# Substitutions in a nanobody against a Pseudomonas carrier domain

The nanobody covers a largely helical surface of a carrier domain-containing protein from Pseudomonas, where nonpolar side chains lie beside polar and acidic ones. Every structure and binding outcome here comes from computation, not measurement.

Target: MSFDTKMVDRHTVLAQVNHLMKEVAPQSVQDNPNLSFLEAGIDSMKLMLLVTRLEDQFQVEFQTDHLAPQFLGSPASVTALLLDHYLTV

Starting nanobody: DVQLVESGGGLVQPGGSLRLSCAYSGSISNPFSMDWYRQAPGKERELVAGILVGGEGYADSTNYADSVKGRFTISRDSAKNTVYLQMNSLKPEDTAVYYCNALVFIRGKLYLYWGQGTQVTVSS

A model of the two together, with the target as the first chain:
């Protein structure tokens, strides 16, 4: 018996992003990945921690051009950013 | 060097209005986000309002504590490097020191900066 797991598919990455959100903000809204982090209950202090945790989890350093809400403003946008620009093979 | 300076606090009667300003300076062009917090004597600091600064072609995102929704409005003027908190229909329970902070990206790292605070007192 062998299990093959895609480590970089969208659902896996989004699940990891949601896990980190819950770690930094246990009371944040988790059921709408298109909701901005701020609207989900993640203030500036928690967002700073979240970005640090994301960089550590995925072993990336976000580039200056990507430090904007279209990329880092929601779970969905972060997931897309990681898949499109940082987790490519 | 980044500095945040709050202003606009003071004494106001219940039902009155105040506009707080948080001016930022130093080598930041745009913060990633800015928040207003408040802390009343003997209480924990609480988030009042926040703004996530939109990039080119994207609107800002805002959020408010339930206790201030419909009464307070956060906004920004990037030309003046300032974020505002318009506070209407003020109540005695809004009495607190109000702080702003800014989350800023500088040379590959995020930093969180705080102002020194401005006192708001709502009393009859």
């Amino acid at each position: 018996m062998s299990f093959d797991t895609k480590m970089v598919d969208r659902h896996t990455v989004l699940a990891q992003v949601n896990h980190l959100m819950k770690e930094v903000a246990p009371q944040s809204v988790q059921d709408n990945p298109n909701l901005s982090f701020l609207e989900a209950g993640i203030d500036s202090m928690k967002l700073m921690l979240l970005v640090t945790r994301l960089e550590d989890q995925f072993q990336v350093e976000f580039q200056t051009d990507h430090l904007a809400p279209q990329f880092l403003g929601s779970p969905a946008s972060v997931t897309a950013l990681l898949l499109d620009h940082y987790l490519t093979v | 060097d980044v500095q945040l300076v709050e202003s606009g606090g003071g004494l106001v009667q219940p039902g009155g209005s105040l506009r707080l300003s948080c001016a930022y300076s130093g080598s930041i062009s745009n913060p990633f986000s800015m928040d207003w917090y408040r802390q009343a004597p003997g209480k924990e600091r609480e988030l009042v309002a926040g703004i996530l600064v939109g990039g080119e072609g994207y609107a800002d995102s805002t959020n408010y504590a339930d206790s201030v929704k419909g009464r307070f409005t956060i906004s920004r003027d990037s030309a003046k490097n300032t974020v505002y908190l318009q506070m209407n229909s003020l109540k005695p329970e809004d009495t607190a020191v109000y702080y702003c902070n800014a989350l800023v990206f500088i040379r590959g790292k995020l930093y969180l900066y705080w102002g020194q605070g401005t006192q708001v007192t709502v009393s009859s």

Numbering runs sequentially along each chain, following no antibody scheme. Substitutions are always in the binder, and each variant is compared with its parent, the best design so far.

## Variant 1: V53T

Val53, in CDR2, grazes target Pro69. Is V53T predicted to hurt binding?

Result: No, predicted binding is essentially unchanged. Threonine, similar in shape, keeps the glancing contact, and its hydroxyl finds no target partner. Valine stays.

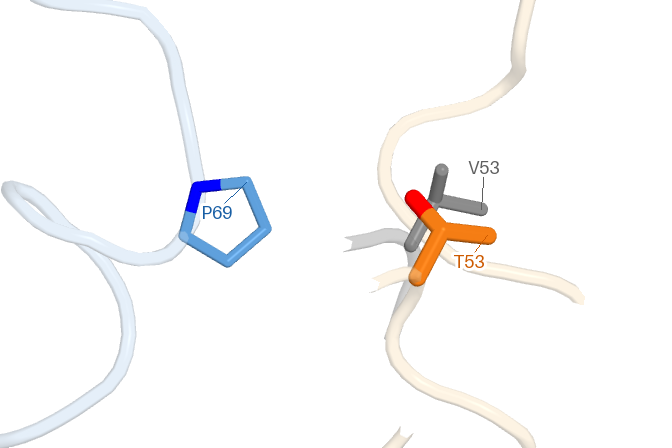
V53T beside target Pro69, with the old side chain gray, the new one orange and target residues blue. These views use one predicted model apiece and draw its polar contacts as dashes; the text goes by what most predictions agree on, which may be fewer bonds.

## Variant 2: F32H

Phe32, in CDR1, rests against target Leu47, Leu67, Ala68 and Leu72. Would you expect F32H to destabilise the complex?

Result: Yes, the modelled complex is destabilised, and no reliable pose emerges. Histidine's smaller, polar ring probably suits this oily patch poorly. Phenylalanine stays.

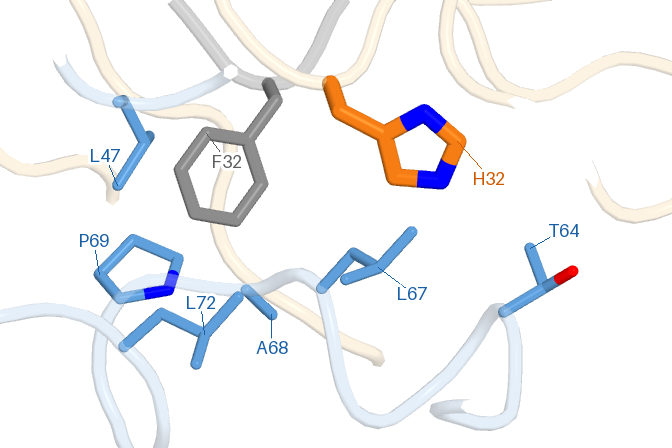
F32H with target Leu47, Leu67, Ala68 and Leu72.

## Variant 3: V53I

Val53 only brushes target Pro69. Does V53I leave the target more firmly bound than the parent does?

Result: Yes, more firmly, by prediction. Isoleucine is larger but makes the same faint contact, so the contacts do not explain the gain. This variant becomes the parent.

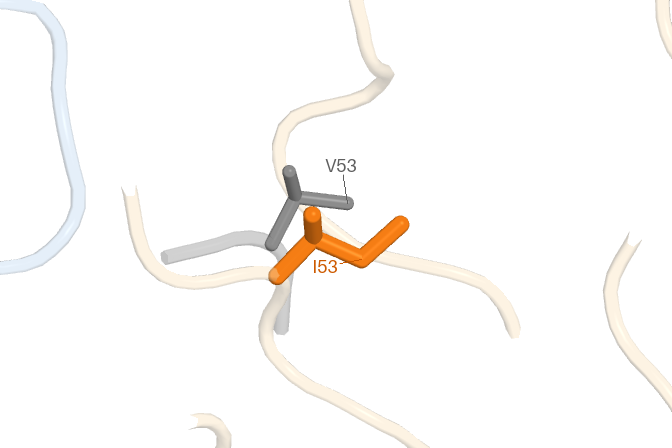
V53I, with no target residue close enough to be drawn.

## Variant 4: L52A

Leu52, in CDR2, leans on target Leu38. Is the effect of L52A on predicted affinity enhancing, neutral or detrimental?

Result: Detrimental. The binder's placement becomes uncertain, probably because alanine's methyl group cannot fill the space leucine occupies. Leucine is retained.

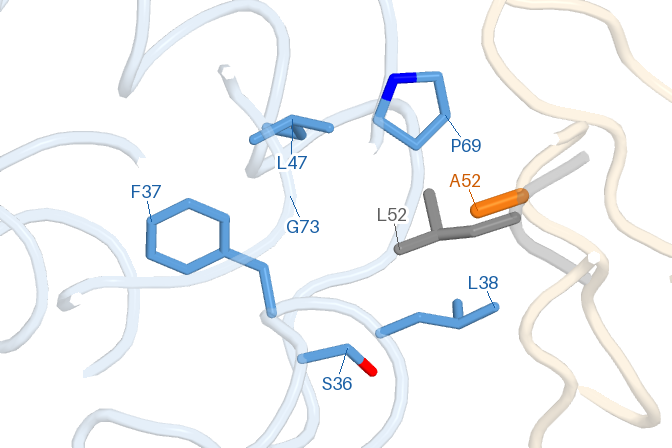
L52A with target Leu38, Leu47, Pro69 and Gly73.

## Variant 5: G108R

Gly108, in CDR3, skims target Thr64 and Leu67. By your best estimate, does G108R strengthen, weaken or preserve binding?

Result: It preserves predicted binding. Arginine forms a salt bridge with target Glu61, and binder Leu52 gains contact with target Pro69. An exposed ion pair may barely repay the cost of displacing water. The parent is unchanged.

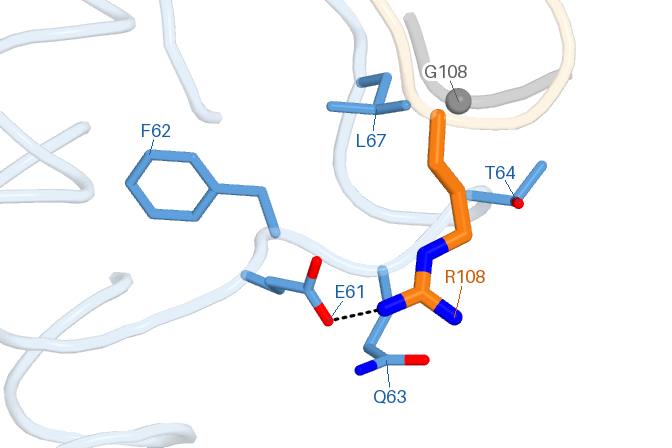
G108R with target Glu61, Thr64 and Leu67.

## Variant 6: S29D

Ser29, in CDR1, has no consistent contact with the target. Is S29D predicted to hurt binding?

Result: No, predicted binding stays about the same. Aspartate also finds no steady partner, so its charge probably faces water. Serine stays.

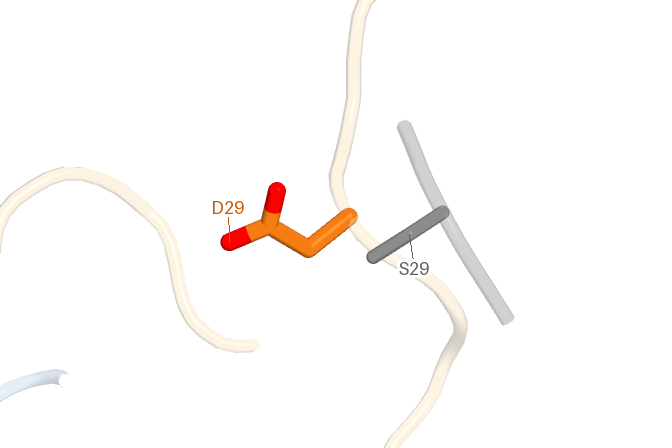
S29D, with no target residue near enough to show.

## Variant 7: L112I

Leu112, in CDR3, lies against target Met45. Would you expect L112I to destabilise the complex?

Result: No, modelled stability is about the same. Isoleucine meets target Ser44, Met45 and Met48, while binder Leu103 loses contact with target Ser44. Either nonpolar isomer seems to suit the flexible methionines. Leucine stays.

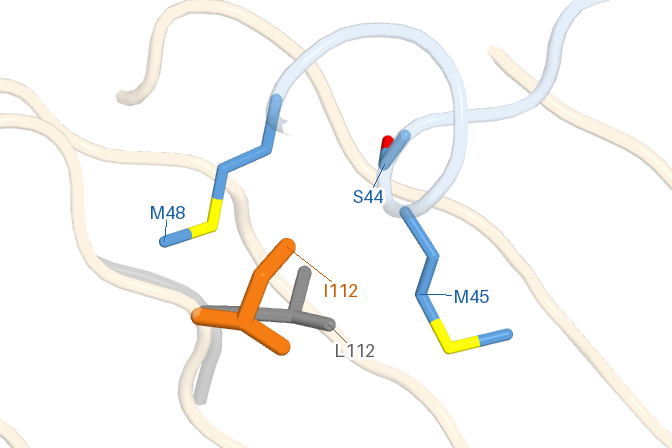
L112I with target Ser44, Met45 and Met48.

## Variant 8: L52E

Leu52 sits against target Leu38. Does L52E leave the target more firmly bound?

Result: No, less firmly in the prediction, with no dependable pose. Glutamate has length, but burying its charge against a leucine is probably costly. The substitution is dropped.

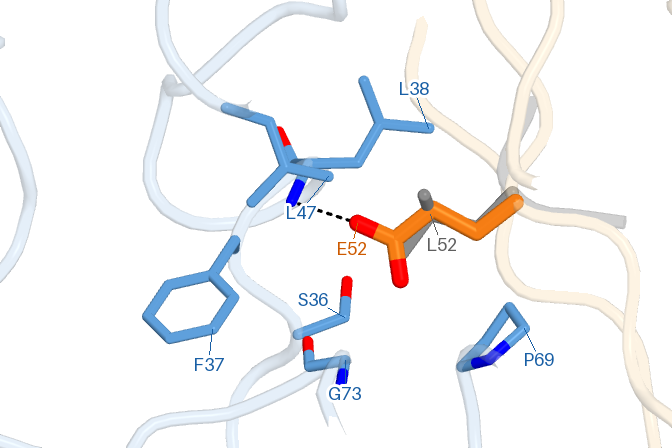
L52E with target Phe37, Leu38, Leu47 and Pro69.

## Variant 9: M34A+Y58H+G108R

Met34, in CDR1, grazes target Ser44; Tyr58, in CDR2, rests on target Gln70; and Gly108 skims target Thr64 and Leu67. Is M34A+Y58H+G108R enhancing, neutral or detrimental for predicted affinity?

Result: Enhancing. Ala34 and His58 keep their predecessors' contacts, Arg108 pairs with target Glu61, and binder Leu52 gains target Pro69. G108R alone was neutral, so the gain presumably needs at least one of the other substitutions, but their shares cannot be separated. All three enter the new parent.

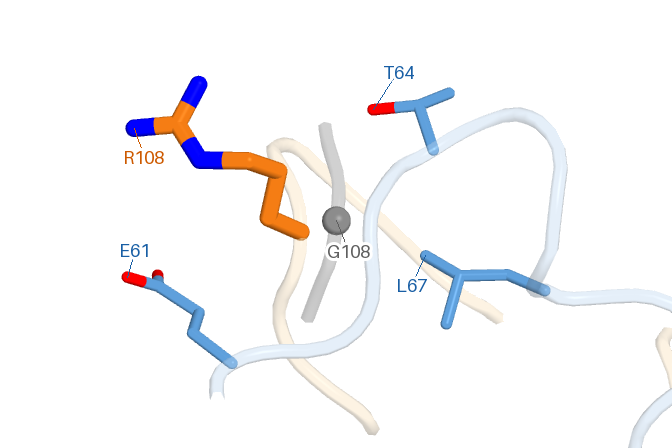
G108R with target Glu61, Thr64 and Leu67.

## Variant 10: L112Q

Leu112 now touches target Met45 and Met48. Would you estimate that L112Q strengthens, weakens or preserves binding?

Result: It greatly weakens predicted binding, leaving the pose unresolved. Since isoleucine was tolerated, the likely problem is placing a polar amide against methionines, which are poor hydrogen-bond partners. The parent stands.

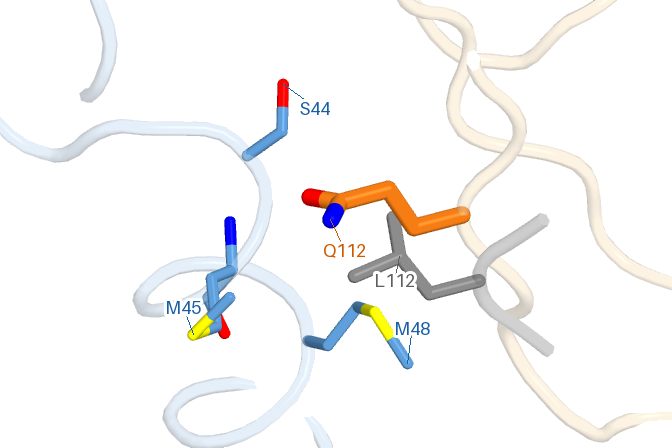
L112Q with target Ser44, Met45 and Met48.

## Variant 11: A34G+G50A+L52G

Ala34 brushes target Ser44; Gly50, in CDR2, brushes target Leu38; and Leu52 lies against target Leu38 and Pro69. Is A34G+G50A+L52G predicted to hurt binding?

Result: Yes, predicted binding suffers badly, and the binder has no trustworthy placement. Removing the Leu52 side chain is a plausible cause, given L52A, though the other substitutions may contribute. None is kept.

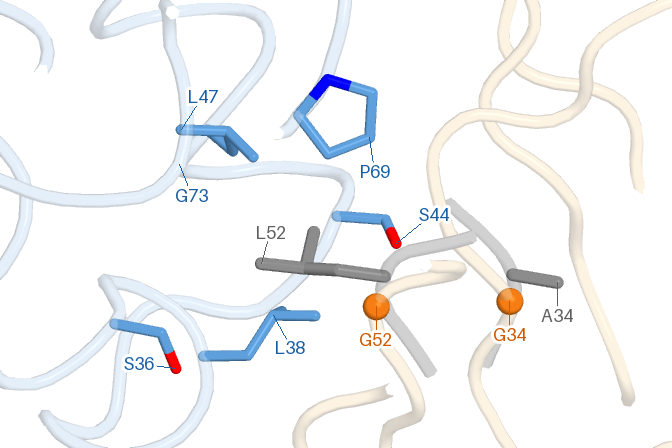
L52G and A34G with target Leu38, Ser44 and Pro69.

## Variant 12: L110G

Leu110, in CDR3, presses against target Met48 and Val51. Would you expect L110G to destabilise the complex?

Result: No, the modelled complex is greatly stabilised. Glycine only grazes Met48, but binder Phe105 now reaches target Val51, and binder Arg108 settles against target Gln63 and Thr64. Removing bulk, or adding backbone freedom, may let the loop seat these neighbours better. This becomes the parent.

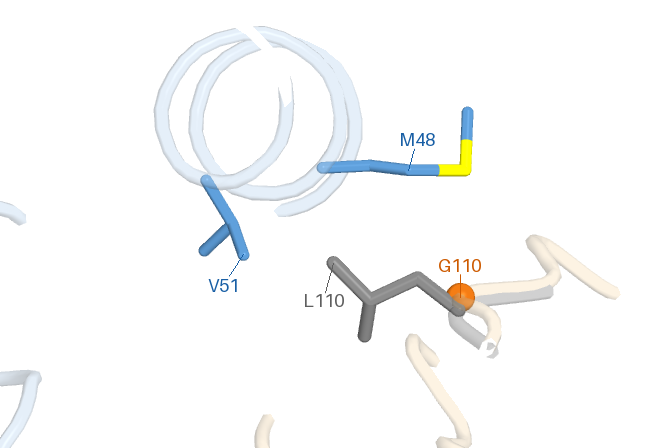
L110G with target Met48 and Val51.

## Variant 13: L52G+R108G+L112T

Leu52 contacts target Leu38, Pro69 and Gly73. Arg108 pairs with target Glu61 and lies along Gln63, Thr64 and Leu67. Leu112 meets target Ser44, Met45 and Met48. Does L52G+R108G+L112T leave the target more firmly bound?

Result: No, far less firmly, by prediction. Both glycines make only faint contact, the salt bridge disappears, and Thr112 keeps just the methionines. Binder Ser61 also loses its hydrogen bond to target Ser36. Several regions thin out together, so no single substitution can be blamed. The parent stands.

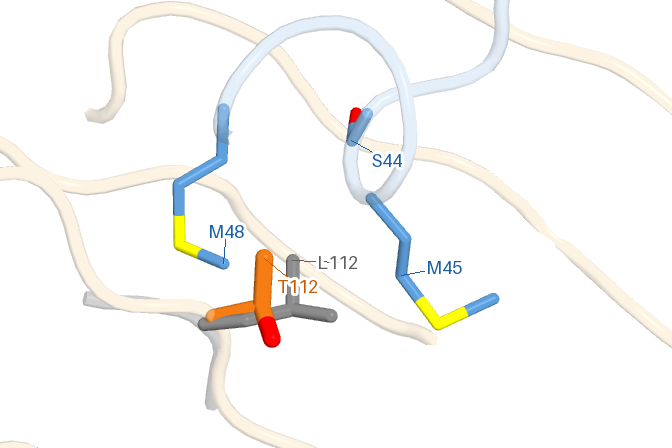
L112T with target Ser44, Met45 and Met48.

## Variant 14: S33G+F105H+G110A

Ser33, in CDR1, hydrogen-bonds to target Ser44; Phe105, in CDR3, covers target Val51 and Leu67; and Gly110 grazes target Met48. Is S33G+F105H+G110A enhancing, neutral or detrimental for predicted affinity?

Result: Strongly detrimental. Gly33 loses the hydrogen bond, Ala110 touches Met48, and His105 leaves Val51, meeting target Met48 and Leu67 and hydrogen-bonding to target Glu55. The pose shifts, taking binder Phe32 off target Ala68 and Pro69. The new contacts apparently cannot replace the old fit, though individual effects are unresolved. All three are discarded.

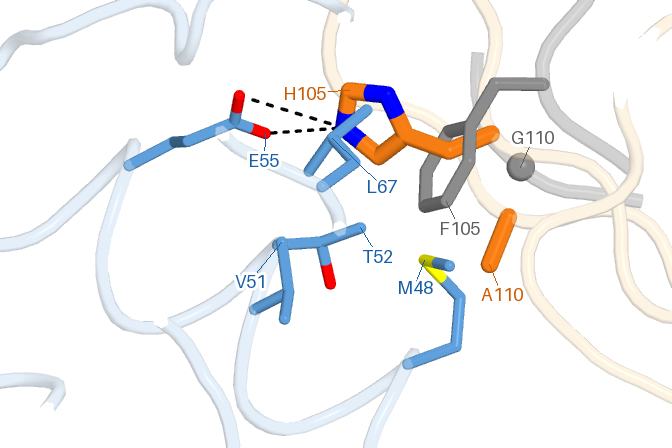
F105H and G110A with target Met48, Val51, Glu55 and Leu67, the old binder overlaid on the new pose.

## Variant 15: L52F

Leu52 nestles against target Leu38, Pro69 and Gly73. By your estimate, does L52F strengthen, weaken or preserve binding?

Result: It preserves predicted binding. The ring additionally reaches target Ser36, Phe37 and Leu47. However, binder Tyr37 and Trp114 lose target Met45, and binder Ser61 loses its hydrogen bond to target Ser36. Gains and losses may cancel. Leucine stays.

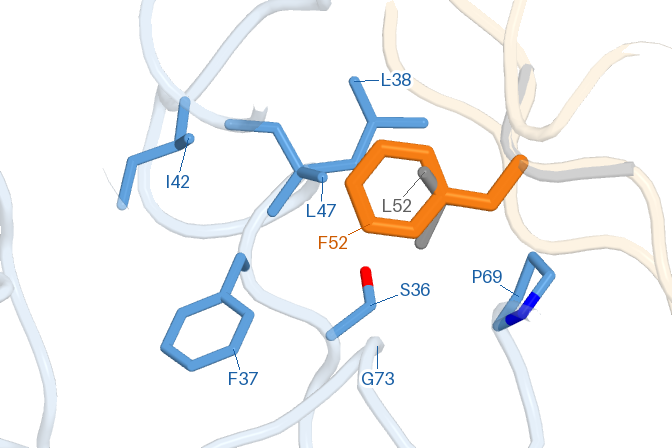
L52F with target Ser36, Phe37, Leu38, Leu47 and Pro69.

## Variant 16: F32V

Phe32 spans target Leu47, Leu67, Ala68, Pro69 and Leu72. Is F32V predicted to hurt binding?

Result: Yes, predicted binding falls sharply. Valine reaches only Pro69; binder Leu52 loses that proline, and binder Tyr37 and Trp114 lose target Met45. Together with F32H, this suggests the site needs both size and nonpolar character. Phenylalanine stays.

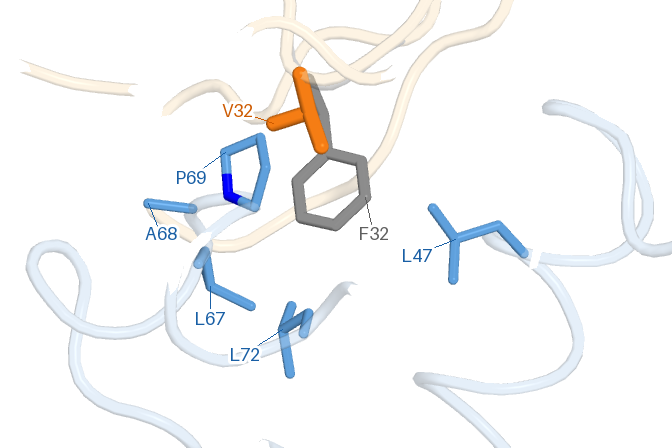
F32V with target Leu47, Leu67, Ala68, Pro69 and Leu72.

## What this target wants from a binder

The best design is variant 12, carrying M34A+V53I+Y58H+G108R+L110G. It is predicted to bind far better than the starting nanobody, with a confidently modelled interface.

Final nanobody: DVQLVESGGGLVQPGGSLRLSCAYSGSISNPFSADWYRQAPGKERELVAGILIGGEGHADSTNYADSVKGRFTISRDSAKNTVYLQMNSLKPEDTAVYYCNALVFIRRKGYLYWGQGTQVTVSS

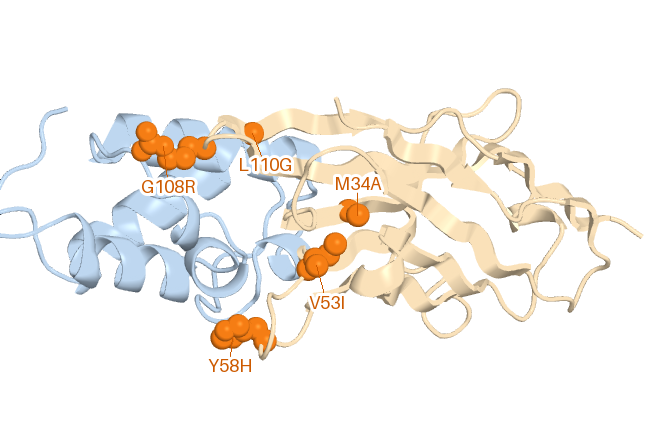
The final complex, with the target pale blue, the binder pale orange and side chains that differ from the start as orange spheres.

The predictions favor substantial nonpolar side chains at three binder positions: phenylalanine at 32 against the target's Leu47, Leu67 and Leu72; leucine or phenylalanine at 52 against its Leu38 and Pro69; and leucine or isoleucine at 112 against its Met45 and Met48. Binder Leu103 and Phe105 extend this cover, though neither is tested alone.

Polar contacts accompany this core in the model. Binder Ser33 and Asp35 hydrogen-bond to target Ser44, and binder Tyr37, Ser61 and Asn63 to target Asp43, Ser36 and the Leu38 backbone, respectively. In the final design, binder His58 also hydrogen-bonds to target Gln70, and binder Arg108 pairs with target Glu61, although adding that salt bridge alone brings no predicted gain.

Elsewhere on the binder, the predictions favor isoleucine at 53 and, strongly, glycine over leucine at 110, where bulk may obstruct the loop's fit. They argue against shrinking the side chains at 32 or 52, and against polar or charged groups like those tried at 32, 52 and 112.